# A minibinder along an exposed strand of THEM4

The binder covered an exposed β-strand of acyl-coenzyme A thioesterase THEM4, from unclassified Candidatus Cloacimonadota, together with parts of the neighbouring sheet and loops. Such a strand offers a partner both backbone hydrogen bonds and side chains to rest against. All structures and binding changes described here were computed, and experiments would be needed to confirm them.

Target sequence: MEELRFDTCFACGKHNEHGLKLKFSYYEGKAVAEFASPACYEGYPGVIHGGIISTLMDEAMAKAILMSGNSAVTAQLTSHFRKPLRTGIKVLVSGWITEAKSRTIKAAAQIADATGTIIATAEAVFIISGG

Starting binder, 67 residues: QPFDDYSYAVPIPRPNGGWLVFASYRDEDGLTVTVAFFASEAEARRFAELARRDPREAVRYAREVLQ

Predicted structure:
Amino acid sequence: MEELRFDTCFACGKHNEHGLKLKFSYYEGKAVAEFASPACYEGYPGVIHGGIISTLMDEAMAKAILMSGNSAVTAQLTSHFRKPLRTGIKVLVSGWITEAKSRTIKAAAQIADATGTIIATAEAVFIISGG
Amino acid sequence: QPFDDYSYAVPIPRPNGGWLVFASYRDEDGLTVTVAFFASEAEARRFAELARRDPREAVRYAREVLQ
């Protein structure tokens, strides 16, 4: 895997003070990261903003695509919010490719808590970007 | 926002071309939100029209158009 420079990326940048600082590993065809939200990402008190939830899943799918050797940008993202996620609760965020074509890649993602309960899921279409 | 339950998308032109559309709906399984980028205004308007009548069909349309 080629190392890419994402130092200030909101989702995975090490040096973005306001960022999510996600660290992904790749296992069995999935990009996987742990996440526990600080209070500053709340929507309602004690509950994580839905936009953050969607960003977690979009980034997991993007990382799975990147690890497969493709560069792509999100063209469509559908997020399904099943349960609220409280601040401080550790979850597992995972993303994987479901279909790959010459110009597009479809991917899916989920967020689950420690008991395996599904917090949210997503599907997306990415457009392969090329030089 | 609580006003977005079953709300319909309004196509928004992007400065460098293309069209952004948001849509959402709520059912027994929870809230579903879709964001899509279309190359053409016609595609974006079609998505928005479908979302007014059948949000699930709108999502299927977006996924088909973008492959």
């Amino acid at each position: 895997m080629e190392e890419l420079r994402f130092d200030t990326c909101f989702a995975c940048g090490k040096h973005n003070e306001h960022g999510l600082k996600l660290k992904f590993s790749y296992y069995e065809g999935k990009a996987v990261a742990e996440f526990a939200s600080p209070a500053c990402y709340e929507g309602y008190p004690g509950v994580i903003h839905g936009g953050i939830i969607s960003t977690l899943m979009d980034e997991a799918m993007a990382k799975a695509i990147l690890m497969s050797g493709n560069s792509a940008v999100t063209a469509q993202l559908t997020s399904h919010f099943r349960k609220p996620l409280r601040t401080g609760i550790k979850v597992l965020v995972s993303g994987w490719i479901t279909e790959a074509k010459s110009r597009t890649i479809k991917a899916a993602a989920q967020i689950a808590d420690a008991t395996g309960t599904i917090i949210a899921t997503a599907e997306a279409v990415f457009i392969i970007s090329g030089g | 926002q609580p006003f977005d339950d079953y709300s319909y998308a309004v196509p928004i032109p992007r400065p460098n071309g293309g069209w952004l559309v948001f849509a959402s709906y709520r059912d027994e399984d929870g809230l579903t939100v879709t964001v899509a980028f279309f190359a053409s205004e016609a595609e974006a308007r079609r998505f928005a029209e479908l979302a007014r009548r059948d949000p699930r069909e709108a999502v299927r349309y977006a996924r088909e158009v973008l492959q």

The binder's third strand lay alongside the target's, with the backbones of Leu31, Val33, Val35 and Phe37 bonded to target Phe81, Ser79, Leu77 and Ala75, respectively. At the binder's C-terminal end, Arg63, Leu66 and Gln67 reached across the sheet. Each candidate was made from the baseline, the best design up to that point, and compared with it.

## 1. A9P

Computed binding went up with A9P, which became the baseline. Neither alanine nor proline at this loop position touched the target consistently. Proline may have stiffened the loop, but the contacts did not explain the gain.

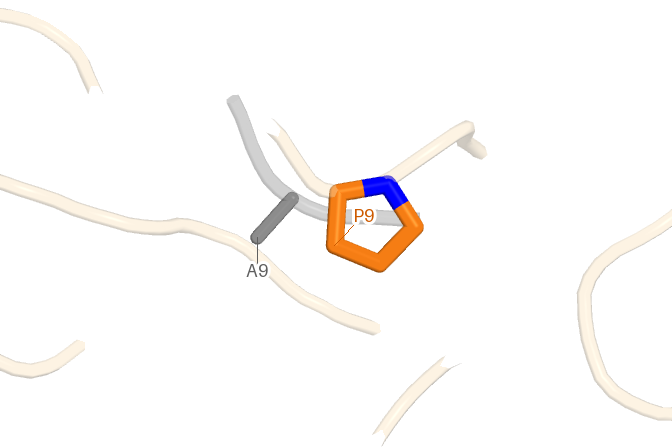
A9P, with the old side chain gray and the new one orange; target residues, blue in close-ups, are too distant to appear here. Throughout, dashed lines are the polar contacts of just the one model drawn; a bond that most other predictions lack is treated as absent in the text.

## 2. L31Y and V33Q

Together, L31Y and V33Q left computed binding about level, so the baseline stood. Both strand positions kept their backbone hydrogen bonds. Binder Tyr31 rested on target Phe81 as leucine had, while binder Gln33 gave up valine's contact with that ring.

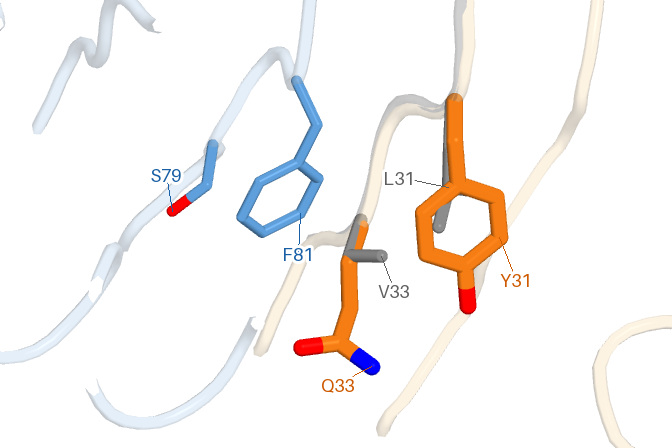
L31Y and V33Q beside target Ser79 and Phe81.

## 3. T34M

With T34M, computed binding went down sharply. Binder Thr34, midway along the pairing strand, had hydrogen-bonded to target Thr78, whereas methionine merely lay against it. Binder Arg63 also lost its packing against target Gln76 and Val125. Contacts gained elsewhere did not compensate, suggesting that this site suited a short, polar side chain.

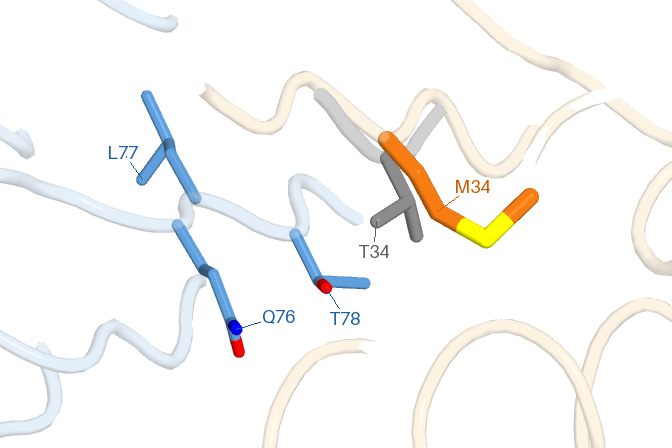
T34M opposite target Gln76, Leu77 and Thr78.

## 4. D29N and V33A

D29N with V33A made little difference to computed binding and was not kept. In the binder's loop, Asn29 gained a backbone hydrogen bond to target Arg82. Binder Ala33 stayed paired with target Ser79 but no longer reached Phe81. The changes may have cancelled, or both may have been minor.

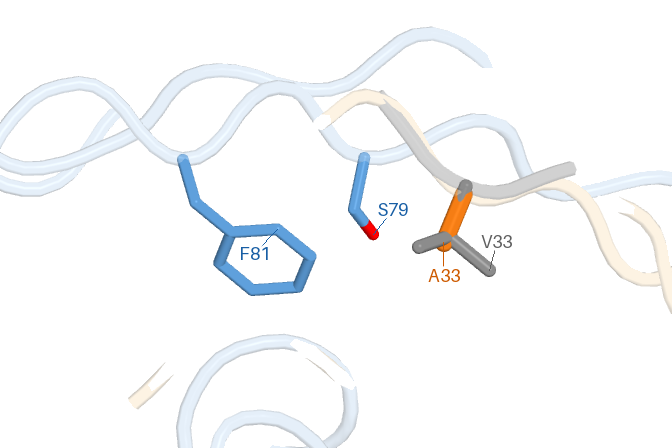
V33A near target Ser79 and Phe81.

## 5. L31P and V33Q

Combining L31P with V33Q sent computed binding up, and both joined the baseline. Each position retained its backbone pairing and its contact with target Phe81, while binder Thr34 added hydrogen bonds to target Gln76 and the Leu77 backbone. Candidate 2 differed only in having tyrosine at position 31, so proline was preferred in this setting, perhaps because it constrained the start of the strand.

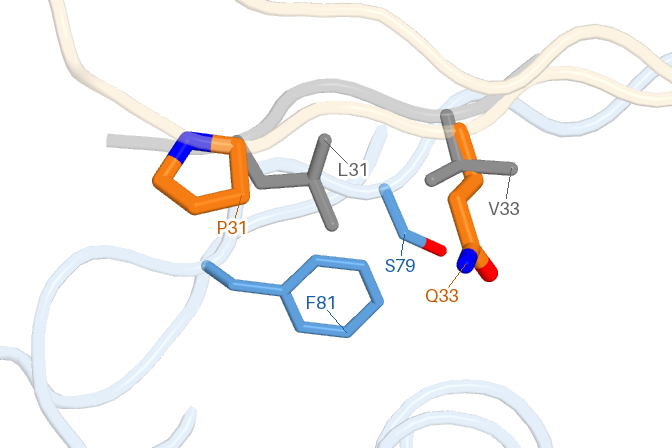
L31P and V33Q alongside target Ser79 and Phe81.

## 6. S7G and Y61W

Computed binding went down with S7G and Y61W. Neither site, in a loop and the second helix respectively, had lasting contact with the target before or after. However, binder Pro2 and Phe3 lost their packing on target Tyr44 and Phe81. A looser loop or a bulkier helix residue could have displaced the N-terminus indirectly.

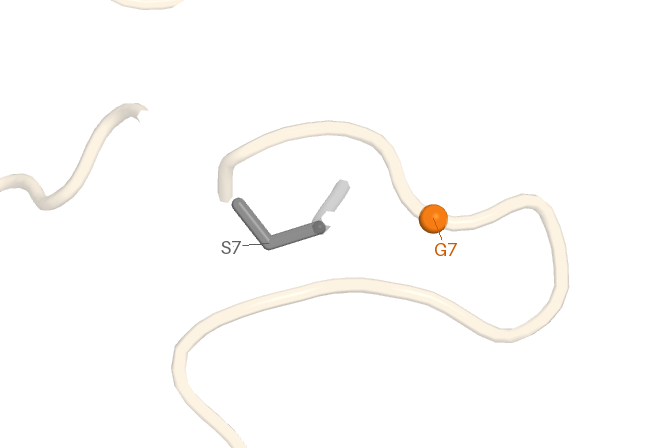
S7G, with the old binder laid onto the new pose and no target residue near enough to draw.

## 7. A36H and L66F

The pair A36H and L66F drove computed binding far down. Binder Ala36 had rested against target Gln76, and Leu66, in the second helix, against target Ala75. The mutant could not be placed reliably, so its contacts were unknown. Crowding by either larger side chain was plausible.

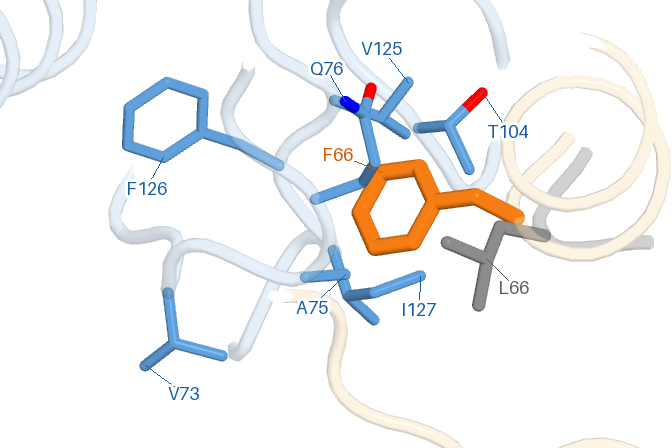
L66F, laid onto the earlier design's pose, among target residues including Ala75, Gln76, Val125 and Ile127.

## 8. D29L and A36G

After D29L and A36G, computed binding went down. Binder Leu29 found a contact with target His80, but Gly36 only grazed target Gln76, and binder Pro2 left target Tyr44. Glycine removes a methyl group and tends to destabilize strands, although its effect was not separated from that of the leucine.

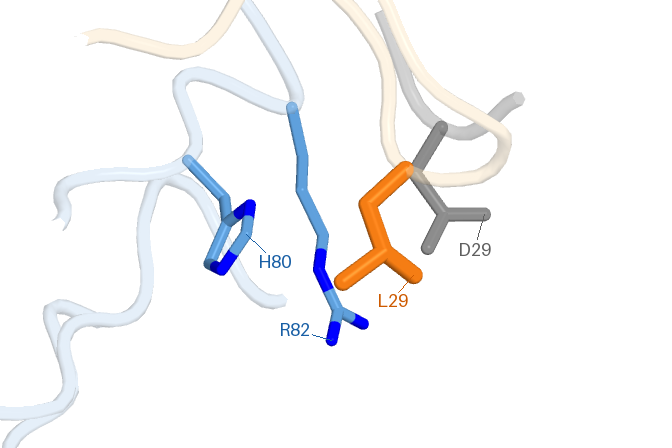
D29L near target His80 and Arg82.

## 9. F37Y and V59M

A large fall in computed binding followed F37Y and V59M. Binder Phe37 had both paired with and leaned on target Ala75, while the helix residue Val59 lay at the fringe of target Gln76 and Thr78. Both mutations added bulk, but no dependable model of the complex emerged to show which mattered.

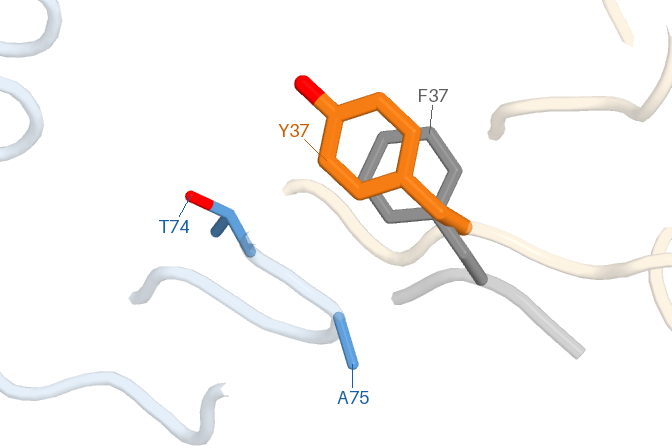
F37Y beside target Thr74 and Ala75.

## 10. L20V and T32V

L20V and T32V raised computed binding and were carried forward. Binder position 20, in the second strand, remained out of steady contact. Binder Val32 exchanged threonine's hydrogen bond to target His80 for packing, a reasonable role for a nonpolar group beside a ring. Binder Pro2 also gained contact with target Gly43 and a backbone hydrogen bond to Gly50. Neither mutation was tested alone.

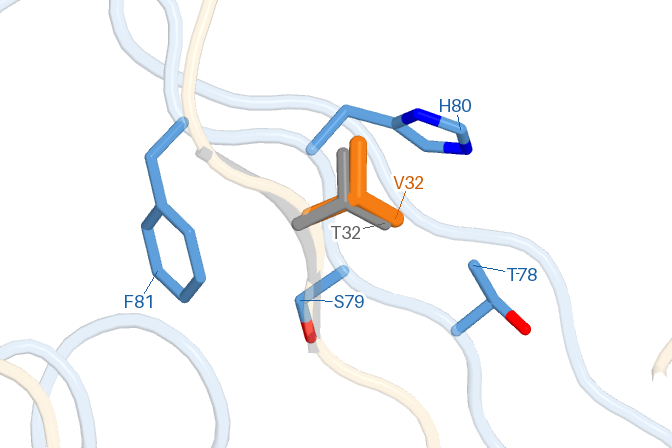
T32V opposite the target strand from Thr78 to Phe81.

## 11. R63E and Q67E

Computed binding held steady with R63E and Q67E, and the baseline was retained. Binder Arg63 had sat near the similarly charged target Lys106. Its replacement formed a salt bridge with that lysine, and binder Glu67 formed another with target Lys101. Losing arginine's contacts with target Gln76 and Val125 may have offset the better charge match.

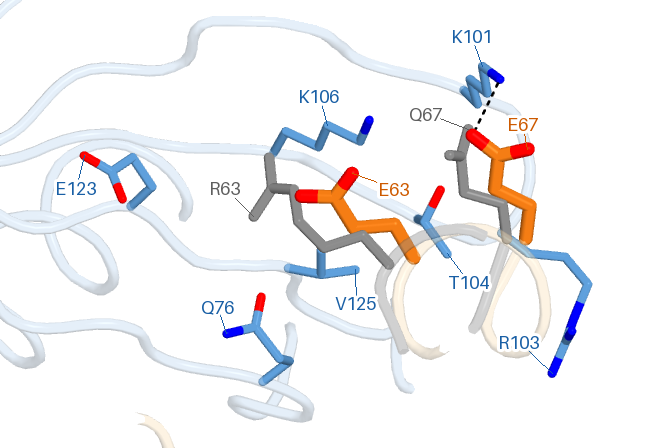
R63E and Q67E among target residues including Gln76, Lys101, Lys106 and Val125.

## 12. F3Y and L66M

F3Y and L66M left computed binding essentially unchanged and were not adopted. In the binder's N-terminal loop, Tyr3 covered target Gly50 and Phe81 as phenylalanine had. The flexible binder Met66 reached beyond target Ala75 to Gln76 and Val125, but binder Arg63 lost its packing on that glutamine, possibly an even trade.

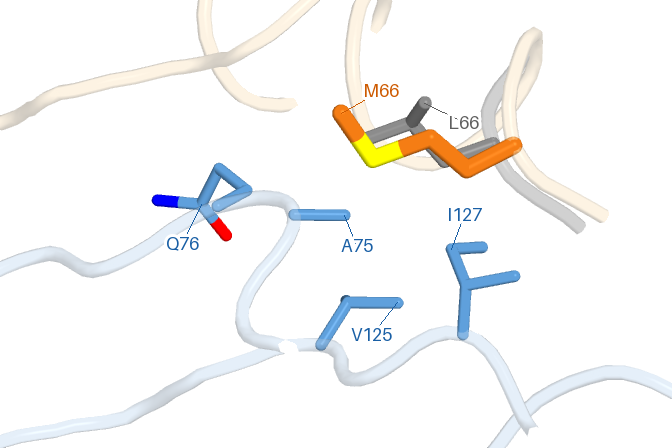
L66M near target Ala75, Gln76, Val125 and Ile127.

## 13. Q33W and F37W

With Q33W and F37W, computed binding went down. Both tryptophans preserved strand pairing, and binder Trp37 spread onto target Thr74 and Gln76. Meanwhile, binder Pro2 lost its hold on target Gly43 and Gly50. The larger rings may have been accommodated at the expense of the N-terminal loop.

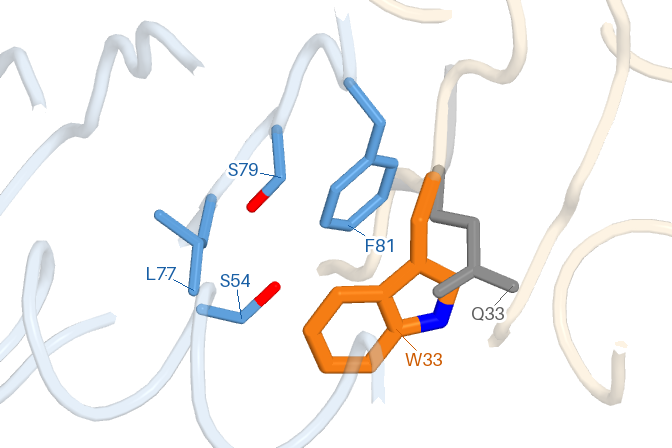
Q33W among target Ser54, Leu77, Ser79 and Phe81.

## 14. Q1Y and G30Q

Q1Y and G30Q brought computed binding steeply down. Binder Tyr1 lay against target Gly50, Phe81 and Pro84 but lacked glutamine's hydrogen bond to the target Lys83 backbone. At the start of the pairing strand, binder Gln30 gained a hydrogen bond to target Arg82. The lost bond or the loss of glycine's flexibility might have mattered, but the contacts did not clearly explain so large a fall.

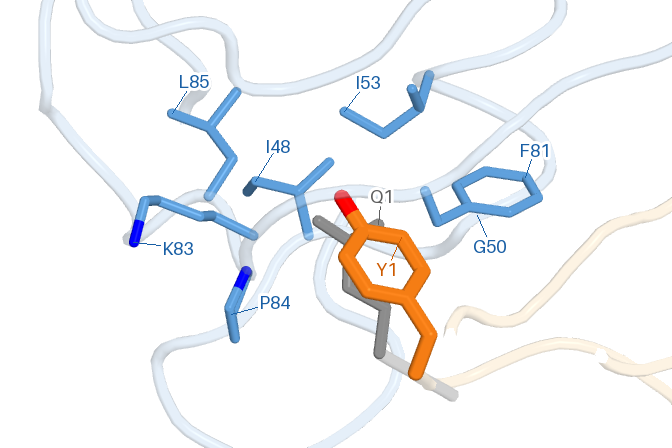
Q1Y among target residues including Gly50, Phe81, Lys83 and Pro84.

## 15. D27L and Q33F

Computed binding went far down with D27L and Q33F. Binder position 27, in the second strand, only skimmed target His80 either way, and Phe33 kept glutamine's contacts with target Ser79 and Phe81. As in candidate 13, binder Pro2 lost target Gly43 and Gly50. The repetition suggested, without proving, that an aromatic ring at position 33 disturbed the N-terminus.

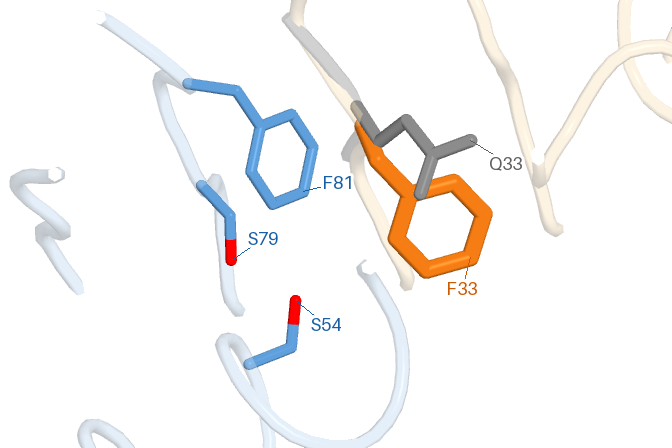
Q33F beside target Ser54, Ser79 and Phe81.

## 16. D29H and A36V

No clear shift in computed binding came from D29H and A36V, so neither was kept. Binder His29 remained peripheral to target Phe81 and Arg82, and Val36 met target Gln76 as alanine had. Binder Thr34 lost its hydrogen bond to that glutamine without an evident net cost.

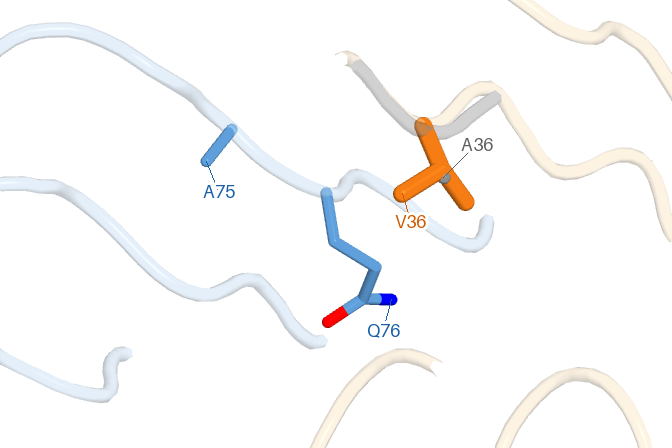
A36V next to target Ala75 and Gln76.

## 17. T34Y and L66F

T34Y with L66F lowered computed binding greatly. Binder Thr34 had hydrogen-bonded to target Gln76, Leu77 and Thr78, and Leu66 had touched target Ala75. The new arrangement was too uncertain to interpret. Either mutation could have been responsible, since both a larger residue at position 34 and L66F had featured in earlier steep losses.

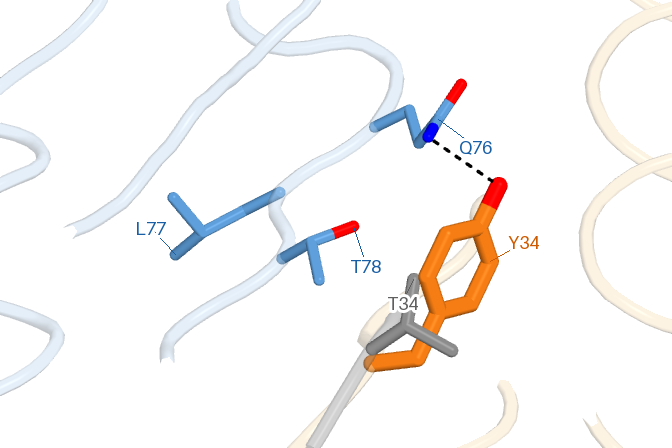
T34Y with target Gln76, Leu77 and Thr78.

## 18. F3Y and V59N

On introducing F3Y and V59N, computed binding went down markedly. Binder Tyr3 no longer held onto target Gly50 and Phe81, while Asn59, like valine, scarcely reached target Gln76 and Thr78. F3Y had been tolerated in candidate 12, so the polar asparagine may have unsettled the binder's helix packing, alone or together with the tyrosine.

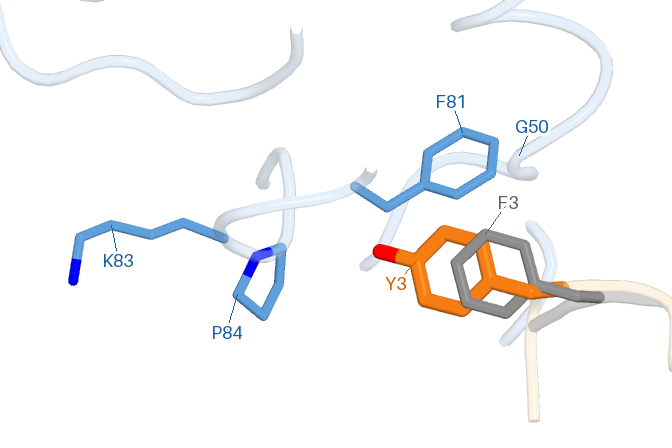
F3Y with target Gly50, Phe81, Lys83 and Pro84.

## 19. P31Y and Q67F

Computed binding went up with P31Y and Q67F, giving a new baseline. Binder Tyr31 preserved the pairing and packing with target Phe81. Binder Phe67 surrendered a hydrogen bond to target Lys101 but settled across target Glu99, Lys101, Thr104, Ile105, Lys106 and Val125, with a backbone hydrogen bond to Thr104. The carbon stems of charged residues can support an aromatic ring, which may explain the fit, although the gain was established only for the pair.

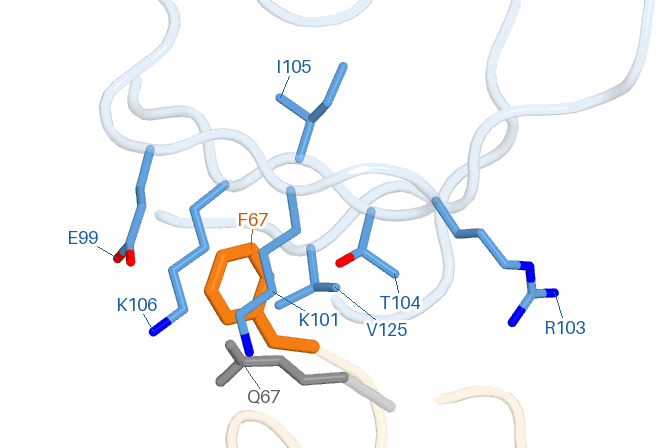
Q67F among target residues including Glu99, Lys101, Thr104, Lys106 and Val125.

## What the surface favored

Candidate 19 was the best design, with computed binding far above that of the start. It carried A9P, L20V, L31Y, T32V, V33Q and Q67F.

Final binder: QPFDDYSYPVPIPRPNGGWVVFASYRDEDGYVQTVAFFASEAEARRFAELARRDPREAVRYAREVLF

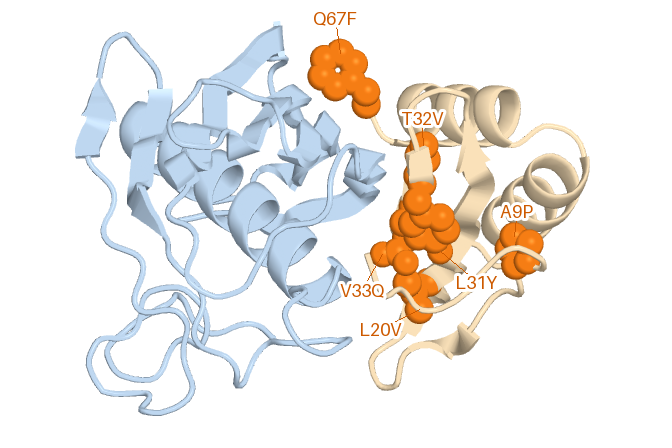
The final complex, with the target pale blue, the binder pale orange and side chains that differ from the start as orange spheres.

The predictions favored a strand paired through binder positions 31, 33, 35 and 37, with proline or tyrosine at 31 against target Phe81 and phenylalanine at 37 against target Ala75. Between these, they favored compact side chains: valine at 32, alanine or valine at 36 and, most clearly, threonine at 34 bonded to target Thr78.

Both ends of the binder extended this interface. Gln1, Pro2 and Phe3 covered the region around target Gly50 and Phe81, while Arg63, an aliphatic residue at 66 and the aromatic Phe67 covered the neighbouring sheet. Away from the interface, proline was favored at binder position 9.

Computed binding went down whenever a larger residue replaced binder Thr34. It also fell in candidates with aromatic residues at 33, histidine or glycine at 36, larger rings at 37, replacements for Val59 or phenylalanine at 66, although these cautions came from paired mutations. New salt bridges and extra packing did not reliably raise predicted binding, and the favored designs kept the strand pairing and both flanking regions engaged.